# A nanobody against ribosomal protein uL10

The nanobody covered a surface of large ribosomal subunit protein uL10, from Spirochaetota, made up of two helical stretches and the strands and loops beside them. The patch mixed charged side chains with nonpolar groups and exposed backbone. None of these binders was made or assayed; structures and outcomes alike were computed.

Target sequence: MPSKKNKEALVQLDKVLNQYPDFFITEFRGLTVADITGLRTKLRETGCVYQIVKNNILKIALNNKSIAELDSVLVGPNAVLFAADPISAAKVLKEFLKEKANTDKLKIKAGVSEGKIVDSAYINQLGDLPSKEELLSRLLRVLNNPVQKLAVALKAIADKEEQ

Starting nanobody: EVQLVESGGGLVQTGDSLRLSCAASGSISRYSSMAWFRQAPGKQRELVARVFGSGYERYADFAKVRFTISRDTAKQTVYLQMSSLRPEDTAVYYCAVEDPDEDYWGQGTQVTVSS

Structure prediction before any mutation:
Amino acid sequence: MPSKKNKEALVQLDKVLNQYPDFFITEFRGLTVADITGLRTKLRETGCVYQIVKNNILKIALNNKSIAELDSVLVGPNAVLFAADPISAAKVLKEFLKEKANTDKLKIKAGVSEGKIVDSAYINQLGDLPSKEELLSRLLRVLNNPVQKLAVALKAIADKEEQ
Amino acid sequence: EVQLVESGGGLVQTGDSLRLSCAASGSISRYSSMAWFRQAPGKQRELVARVFGSGYERYADFAKVRFTISRDTAKQTVYLQMSSLRPEDTAVYYCAVEDPDEDYWGQGTQVTVSS
């Protein structure tokens, strides 16, 4: 397994995983260096770190933390988005992928959020959630309505109030 | 070079509150996280709370209800407001400035909570 360079990469990756327990694994499929740099810069503004990682090193780092469920997604060229705020990070990814030039250049594969393994569908749903400020603003407008726990119910209430 | 100076520790009684401060000298990145860790005698150092450069806050489970982290970016200062202190909160509390490449640590400040 470890060359000296690989041991150093594992130590660095362990450090970042300790700082950022929430992360998303993405596969890049033809992104240029300029594309990745631009995405990395936008992500840094939300407090996130975006790193290209070697799959074997990531596998070891995750297994050391008892996370083996992600082994099957560690194929192909991956980069990890280490998220300070998973909602903000997911929003940046969704905005990046809305541009037609980028749609096929990056795939959200899986991740960990709040200690749970999450898939790409969940991560996309995070990007649809209102920001904390937006949610508080909506609640102030609809204080007289009963609050329901389901996310769909919250959206229905908000849409209903704007009529 | 970054140096960290903690303050606000001391001896208090169960149920009391304390506010810890940590000021960073030198220039730190606006993307850096600032964090509080603690280490009780004979135990490993553990995270208490972290505030990311974006302002997003995370807490250890034991701290979620009783402790609040905050950051003054202009002063490069992080605070830990601790309330409802218990004897098990007795520890040396360390301030850290964190980047993926390099961490800086303070000297620690002792917090002792008596019965």
């Amino acid at each position: 397994m470890p060359s000296k360079k690989n041991k150093e990469a594992l130590v660095q990756l362990d450090k970042v995983l300790n700082q950022y327990p929430d992360f998303f694994i993405t596969e890049f499929r033809g992104l240029t260096v300029a594309d990745i740099t631009g995405l990395r810069t936008k992500l840094r503004e939300t407090g996130c770190v975006y790193q290209i990682v070697k799959n074997n090193i990531l596998k070891i780092a995750l297994n050391n933390k008892s996370i083996a469920e992600l082994d099957s997604v560690l194929v192909g060229p991956n980069a990890v988005l280490f998220a300070a705020d998973p909602i903000s990070a997911a929003k940046v990814l969704k905005e990046f992928l809305k541009e037609k030039a980028n749609t096929d250049k990056l795939k959200i594969k899986a991740g960990v959020s709040e200690g749970k393994i999450v898939d790409s569908a969940y991560i996309n749903q995070l990007g649809d959630l209102p920001s904390k400020e937006e949610l508080l603003s909506r609640l102030l407008r609809v204080l007289n309505n009963p609050v329901q726990k389901l996310a769909v119910a919250l959206k229905a209430i908000a849409d209903k109030e704007e009529q | 070079e970054v140096q960290l100076v903690e303050s606000g520790g001391g001896l208090v009684q169960t149920g009391d509150s304390l506010r810890l401060s940590c000021a960073a000298s030198g220039s730190i990145s606006r993307y850096s996280s600032m964090a509080w860790f603690r280490q009780a005698p004979g135990k490993q150092r553990e995270l208490v709370a972290r505030v990311f450069g974006s302002g997003y806050e995370r807490y250890a489970d034991f701290a979620k209800v009783r402790f609040t982290i905050s950051r003054d970016t202009a002063k490069q200062t992080v605070y830990l407001q601790m309330s409802s202190l218990r004897p098990e909160d007795t520890a040396v509390y360390y301030c850290a400035v964190e980047d993926p490449d390099e961490d800086y640590w303070g000297q620690g400040t002792q917090v002792t909570v008596s019965s």

Residues are numbered sequentially along each chain, not by an antibody scheme. Every design changed the binder alone and was compared with its parent, the best design up to that point.

## CDR3 and the target's Lys15

The first design combined Pro100Leu and Asp103Glu. The backbone of Pro100 had hydrogen-bonded to the target's Lys15, while Asp103 formed a salt bridge with that lysine and a hydrogen bond to Gln19. The variant was predicted to bind far more weakly than the parent, and no reliable placement emerged. Losing proline's rigidity or lengthening the acid could each have disturbed the loop.

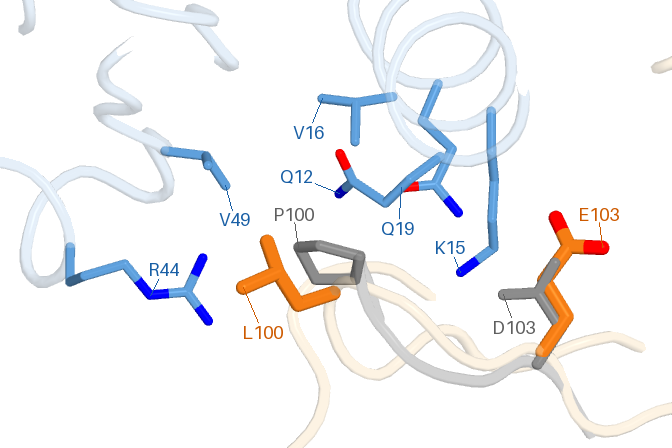
Pro100Leu and Asp103Glu overlaid on the parent's pose near target Lys15 and Gln19, with old side chains gray, new ones orange and target residues blue. Each close-up shows one of several predicted models, with close polar atoms joined by dashes; some don't hold up in repeat predictions, and the text doesn't count them.

Glu57Ile and Glu102Leu replaced one acid that had no lasting target contact and another that only grazed the target's Lys15. Once they were introduced, the modelled interaction strengthened, and this design became the parent. Ile57 remained uninvolved and Leu102 still just brushed Lys15, so the contacts did not explain the gain.

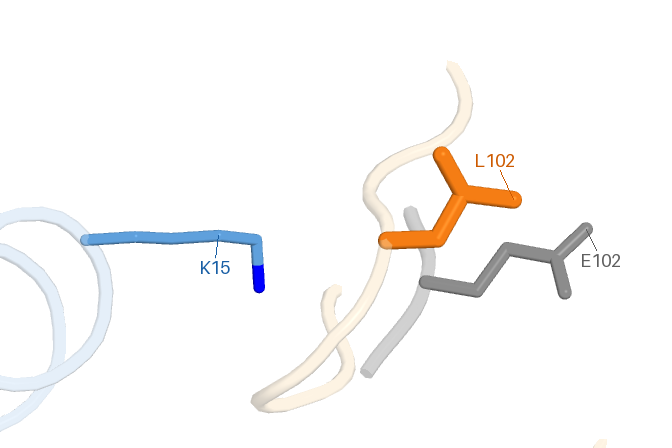
Glu102Leu beside the target's Lys15.

## The binder's Tyr31 and Arg58

Tyr31Thr came with Arg58Phe. Tyr31, in CDR1, had rested against the target's Arg44; Arg58, in CDR2, had paired with the target's Asp22 and hydrogen-bonded to the Ala84 backbone. Binding was expected to fall sharply, and the complex was left uncertain. Phenylalanine could supply neither polar interaction, and threonine offered less surface than tyrosine, so either might have been responsible.

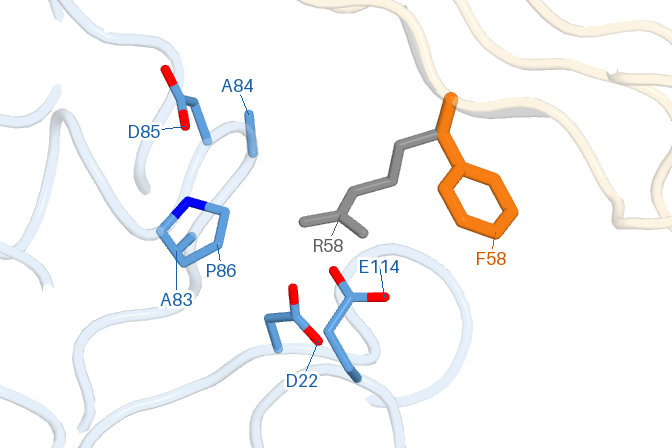
Arg58Phe overlaid on the parent's pose near target Asp22 and Ala84.

Arg58Ile removed the same arginine contacts, this time alongside Asp101Val, at a residue that skimmed the target's Gln12 and Lys15. Predicted binding was greatly diminished, with no dependable pose. Both designs lacking Arg58 suggested that Asp22 needed its positive partner, although neither isolated that change.

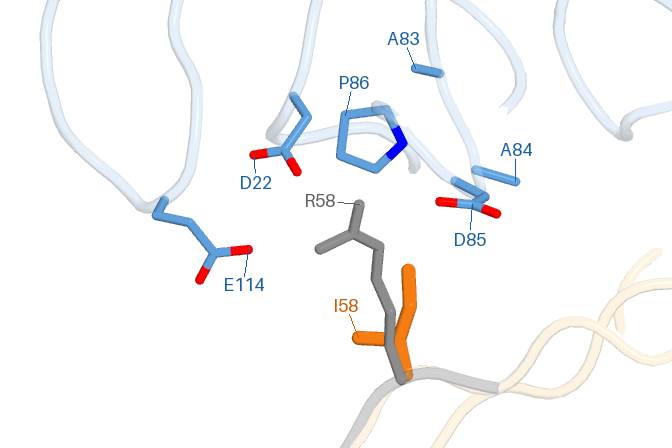
Arg58Ile superimposed on the parent's pose near target Asp22 and Ala84.

Tyr31Leu and Asp99Gln altered the ring lying against the target's Arg44 and a residue whose backbone bonded to the target's Lys15 and Gln19. In silico, affinity declined steeply, and the binder found no clear position. Leucine may have been a poor substitute for a flat ring beside arginine, or glutamine may have unsettled CDR3.

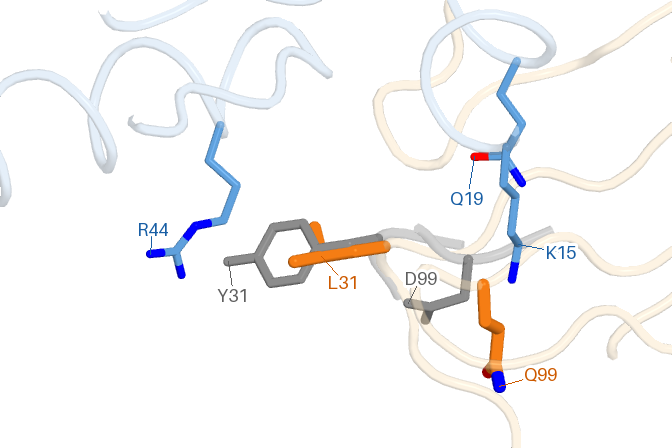
Asp99Gln and Tyr31Leu with target Lys15, Gln19 and Arg44.

## Around the target's Gln19

Arg50His changed a CDR2 residue that lay against the target's Gln19 and hydrogen-bonded to its backbone. The variant was predicted to bind much more weakly, and its orientation was unresolved. This single change showed that the position mattered, probably because histidine lacked arginine's reach to the backbone carbonyl.

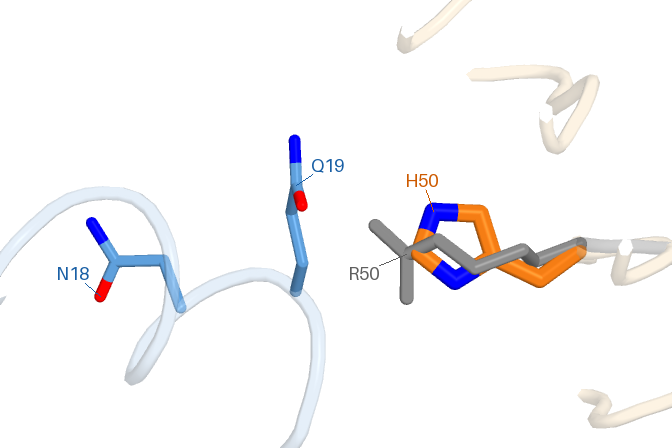
Arg50His overlaid on the parent's pose beside target Asn18 and Gln19.

Asp99Asn removed a charge from the residue whose backbone engaged the target's Lys15 and Gln19. With it in place, the modelled interaction persisted essentially unaltered, and the parent was retained. Asn99 kept both hydrogen bonds, plausibly because it was similar in shape and the bonds came from the main chain.

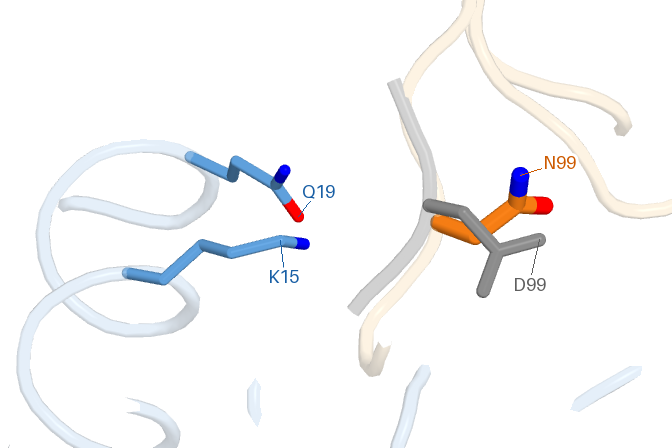
Asp99Asn with target Lys15 and Gln19.

## The target's Arg44, Thr46 and Ala84

Tyr31Asp was paired with Pro100Ile. Tyr31 had leaned on the target's Arg44, and in this parent Pro100 touched the target's Val49 as well as bonding to Lys15. Binding was expected to decrease greatly, and no convincing complex formed. Any attraction between aspartate and Arg44 apparently could not offset losing the aromatic ring, the proline or both.

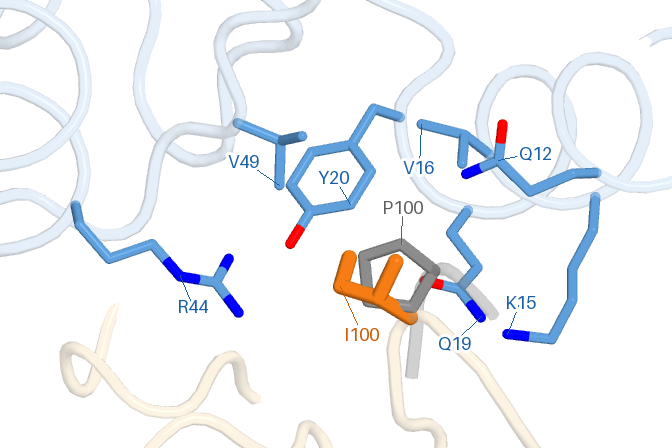
Pro100Ile near target Lys15 and Val49.

Ser54Asn and Tyr56Glu affected CDR2, where Ser54 sat against the target's Thr46 and Tyr56 covered its Ala84 and Asp85. Computed binding was severely reduced, leaving the pose in doubt. Glutamate may have been repelled by Asp85, though the larger residue at 54 could also have contributed.

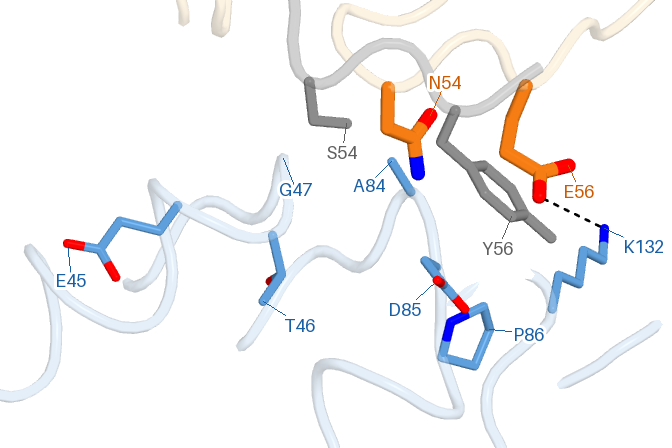
Tyr56Glu and Ser54Asn near target Thr46, Ala84 and Asp85.

Phe52Ser and Ser54Phe exchanged a large and a small side chain. Phe52 had nestled against the target's Tyr20 and Ala84, and Ser54 against its Thr46. Modelled affinity dropped far below the parent's, without a trustworthy binding mode. The exchange may have left a hollow at one site, crowded the other, or both.

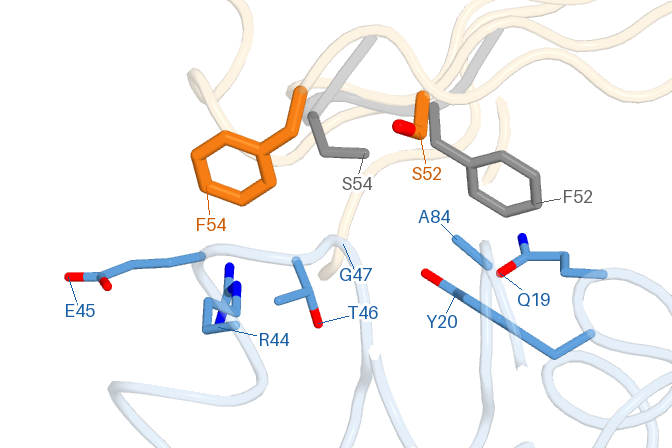
Phe52Ser and Ser54Phe laid onto the parent's pose near target Tyr20, Thr46 and Ala84.

## CDR2 and CDR3 along the target's Gln19 and Tyr20

Phe52Tyr added a hydroxyl to the ring that met the target's Tyr20 and Ala84. The variant was predicted to bind far more strongly and became the parent, retaining Ile57 and Leu102. Tyr52 preserved both contacts and gained a hydrogen bond to the target's Gln19 backbone. The ring had evidently been well placed to deliver a donor without sacrificing its packing.

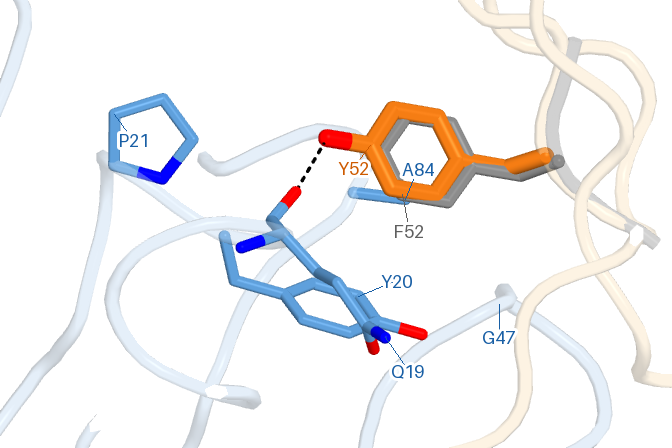
Phe52Tyr among target Gln19, Tyr20 and Ala84.

Asp99Glu lengthened a residue whose backbone now bonded only to the target's Gln19. Once it was introduced, the predicted interaction weakened. The backbone of Glu99 bonded to the target's Lys15 instead. Together with the tolerated asparagine, this suggested that length mattered more than charge here.

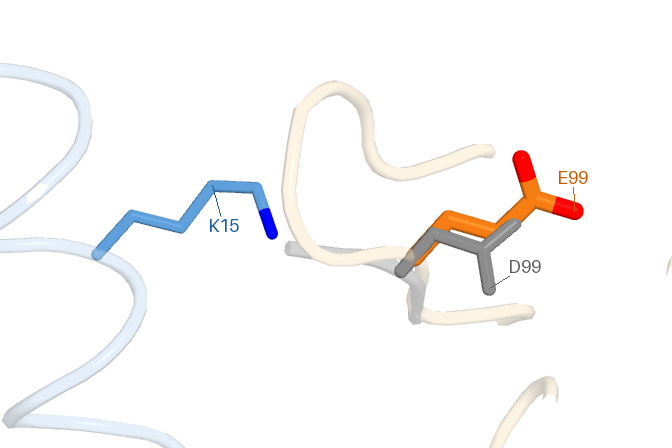
Asp99Glu beside the target's Lys15.

Arg50Pro and Asp103Glu changed two partners of the target's Gln19; Asp103 also lay against the target's Lys15 and formed a salt bridge with it. Binding was expected to decrease drastically, and the binder could not be placed reliably. Proline could not replace arginine's hydrogen bond and might have distorted the chain. Since histidine at 50 had been so damaging alone, this design said little about Glu103.

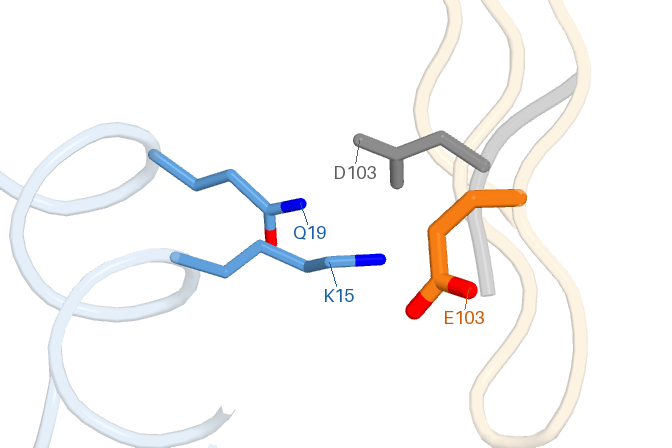
Asp103Glu overlaid on the parent's pose with target Lys15 and Gln19.

Tyr56Arg accompanied Pro100Gln. Tyr56 had covered the target's Ala84 and Asp85, while Pro100 touched the target's Val49 and now made its backbone bond to Gln12. Predicted binding was much diminished, and the docking was indeterminate. Two rings had given way to flexible polar chains, perhaps costing fit or rigidity, but their effects could not be separated.

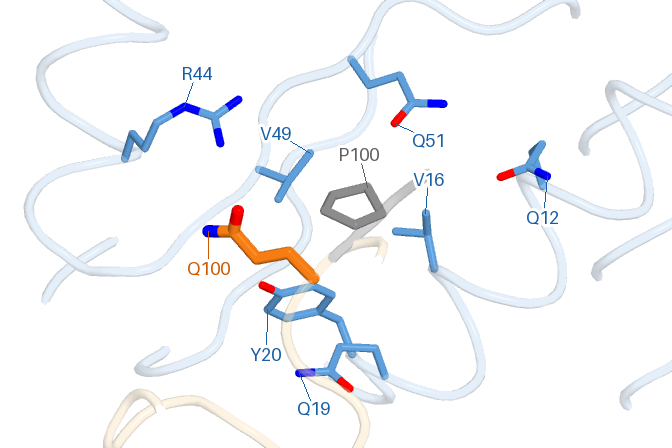
Pro100Gln near target Gln12 and Val49.

## CDR1 and the target's Glu45

Arg30Lys altered a residue that formed a salt bridge with the target's Glu45. In silico, affinity was on par with the parent's, and the change was not carried forward. Lys30 made no persistent target contact, implying that the bridge had contributed little.

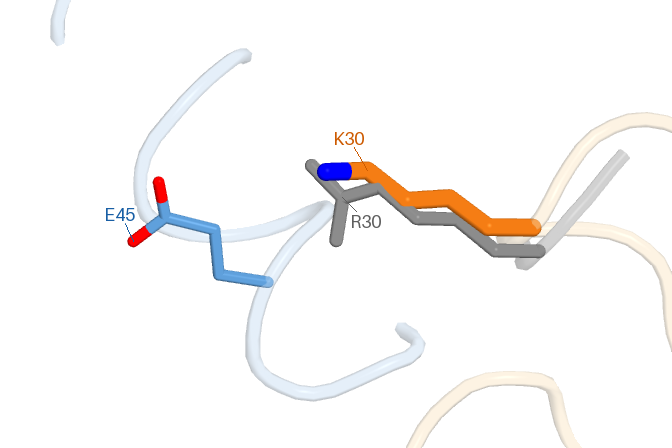
Arg30Lys beside the target's Glu45.

Arg30Asn and Ser54His replaced that same arginine and the serine touching the target's Thr46. The variant was predicted to bind more weakly than the parent. Asn30 stayed clear of the target, while His54 met the target's Thr46 and Gly47 and hydrogen-bonded to the Thr46 backbone. Elsewhere, the binder's Tyr31 lost a hydrogen bond to Glu45. That loss may have outweighed the new contacts, though it could not be assigned to either change.

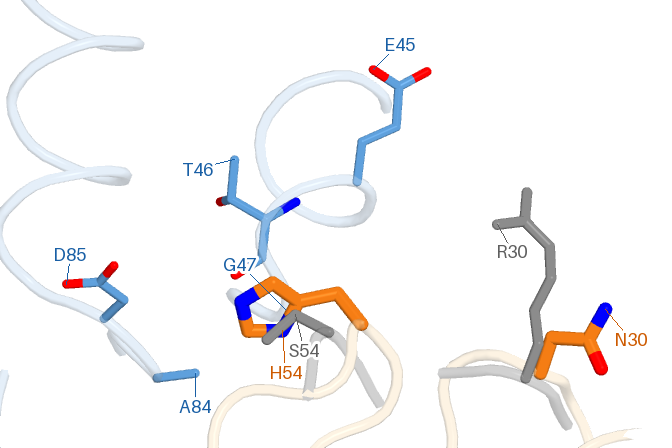
Ser54His and Arg30Asn near target Glu45, Thr46 and Gly47.

## The interface as a whole

The best design carried Phe52Tyr, Glu57Ile and Glu102Leu. Its interface was modelled with confidence, and its predicted binding far exceeded that of the starting nanobody.

Final nanobody: EVQLVESGGGLVQTGDSLRLSCAASGSISRYSSMAWFRQAPGKQRELVARVYGSGYIRYADFAKVRFTISRDTAKQTVYLQMSSLRPEDTAVYYCAVEDPDLDYWGQGTQVTVSS

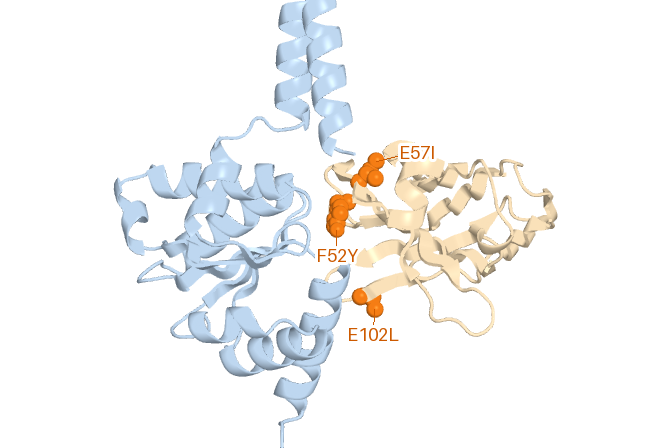
The final complex, with the target pale blue, the binder pale orange and the changed side chains as orange spheres.

The predictions favored a binder that gathered hydrogen bonds around the target's Gln19. The clearest evidence supported a long donor, arginine, at binder position 50 and tyrosine at 52, both reaching that residue's backbone. Position 99 suited a short side chain, aspartate or asparagine. Isoleucine at 57 and leucine at 102 helped as a pair, for unclear reasons, while the salt bridge from position 30 appeared dispensable.

Less directly, since these positions were changed only in pairs, the predictions favored keeping the binder's Arg58 opposite Asp22, Asp103 opposite Lys15, Tyr31 against Arg44, Tyr56 over Ala84 and Asp85, a rigid Pro100 by Val49, and a small Ser54 beside Thr46. They argued against shortening Arg50, lengthening residue 99, giving up the aromatic rings, or placing nonpolar side chains where the target offered a charged partner to Arg58.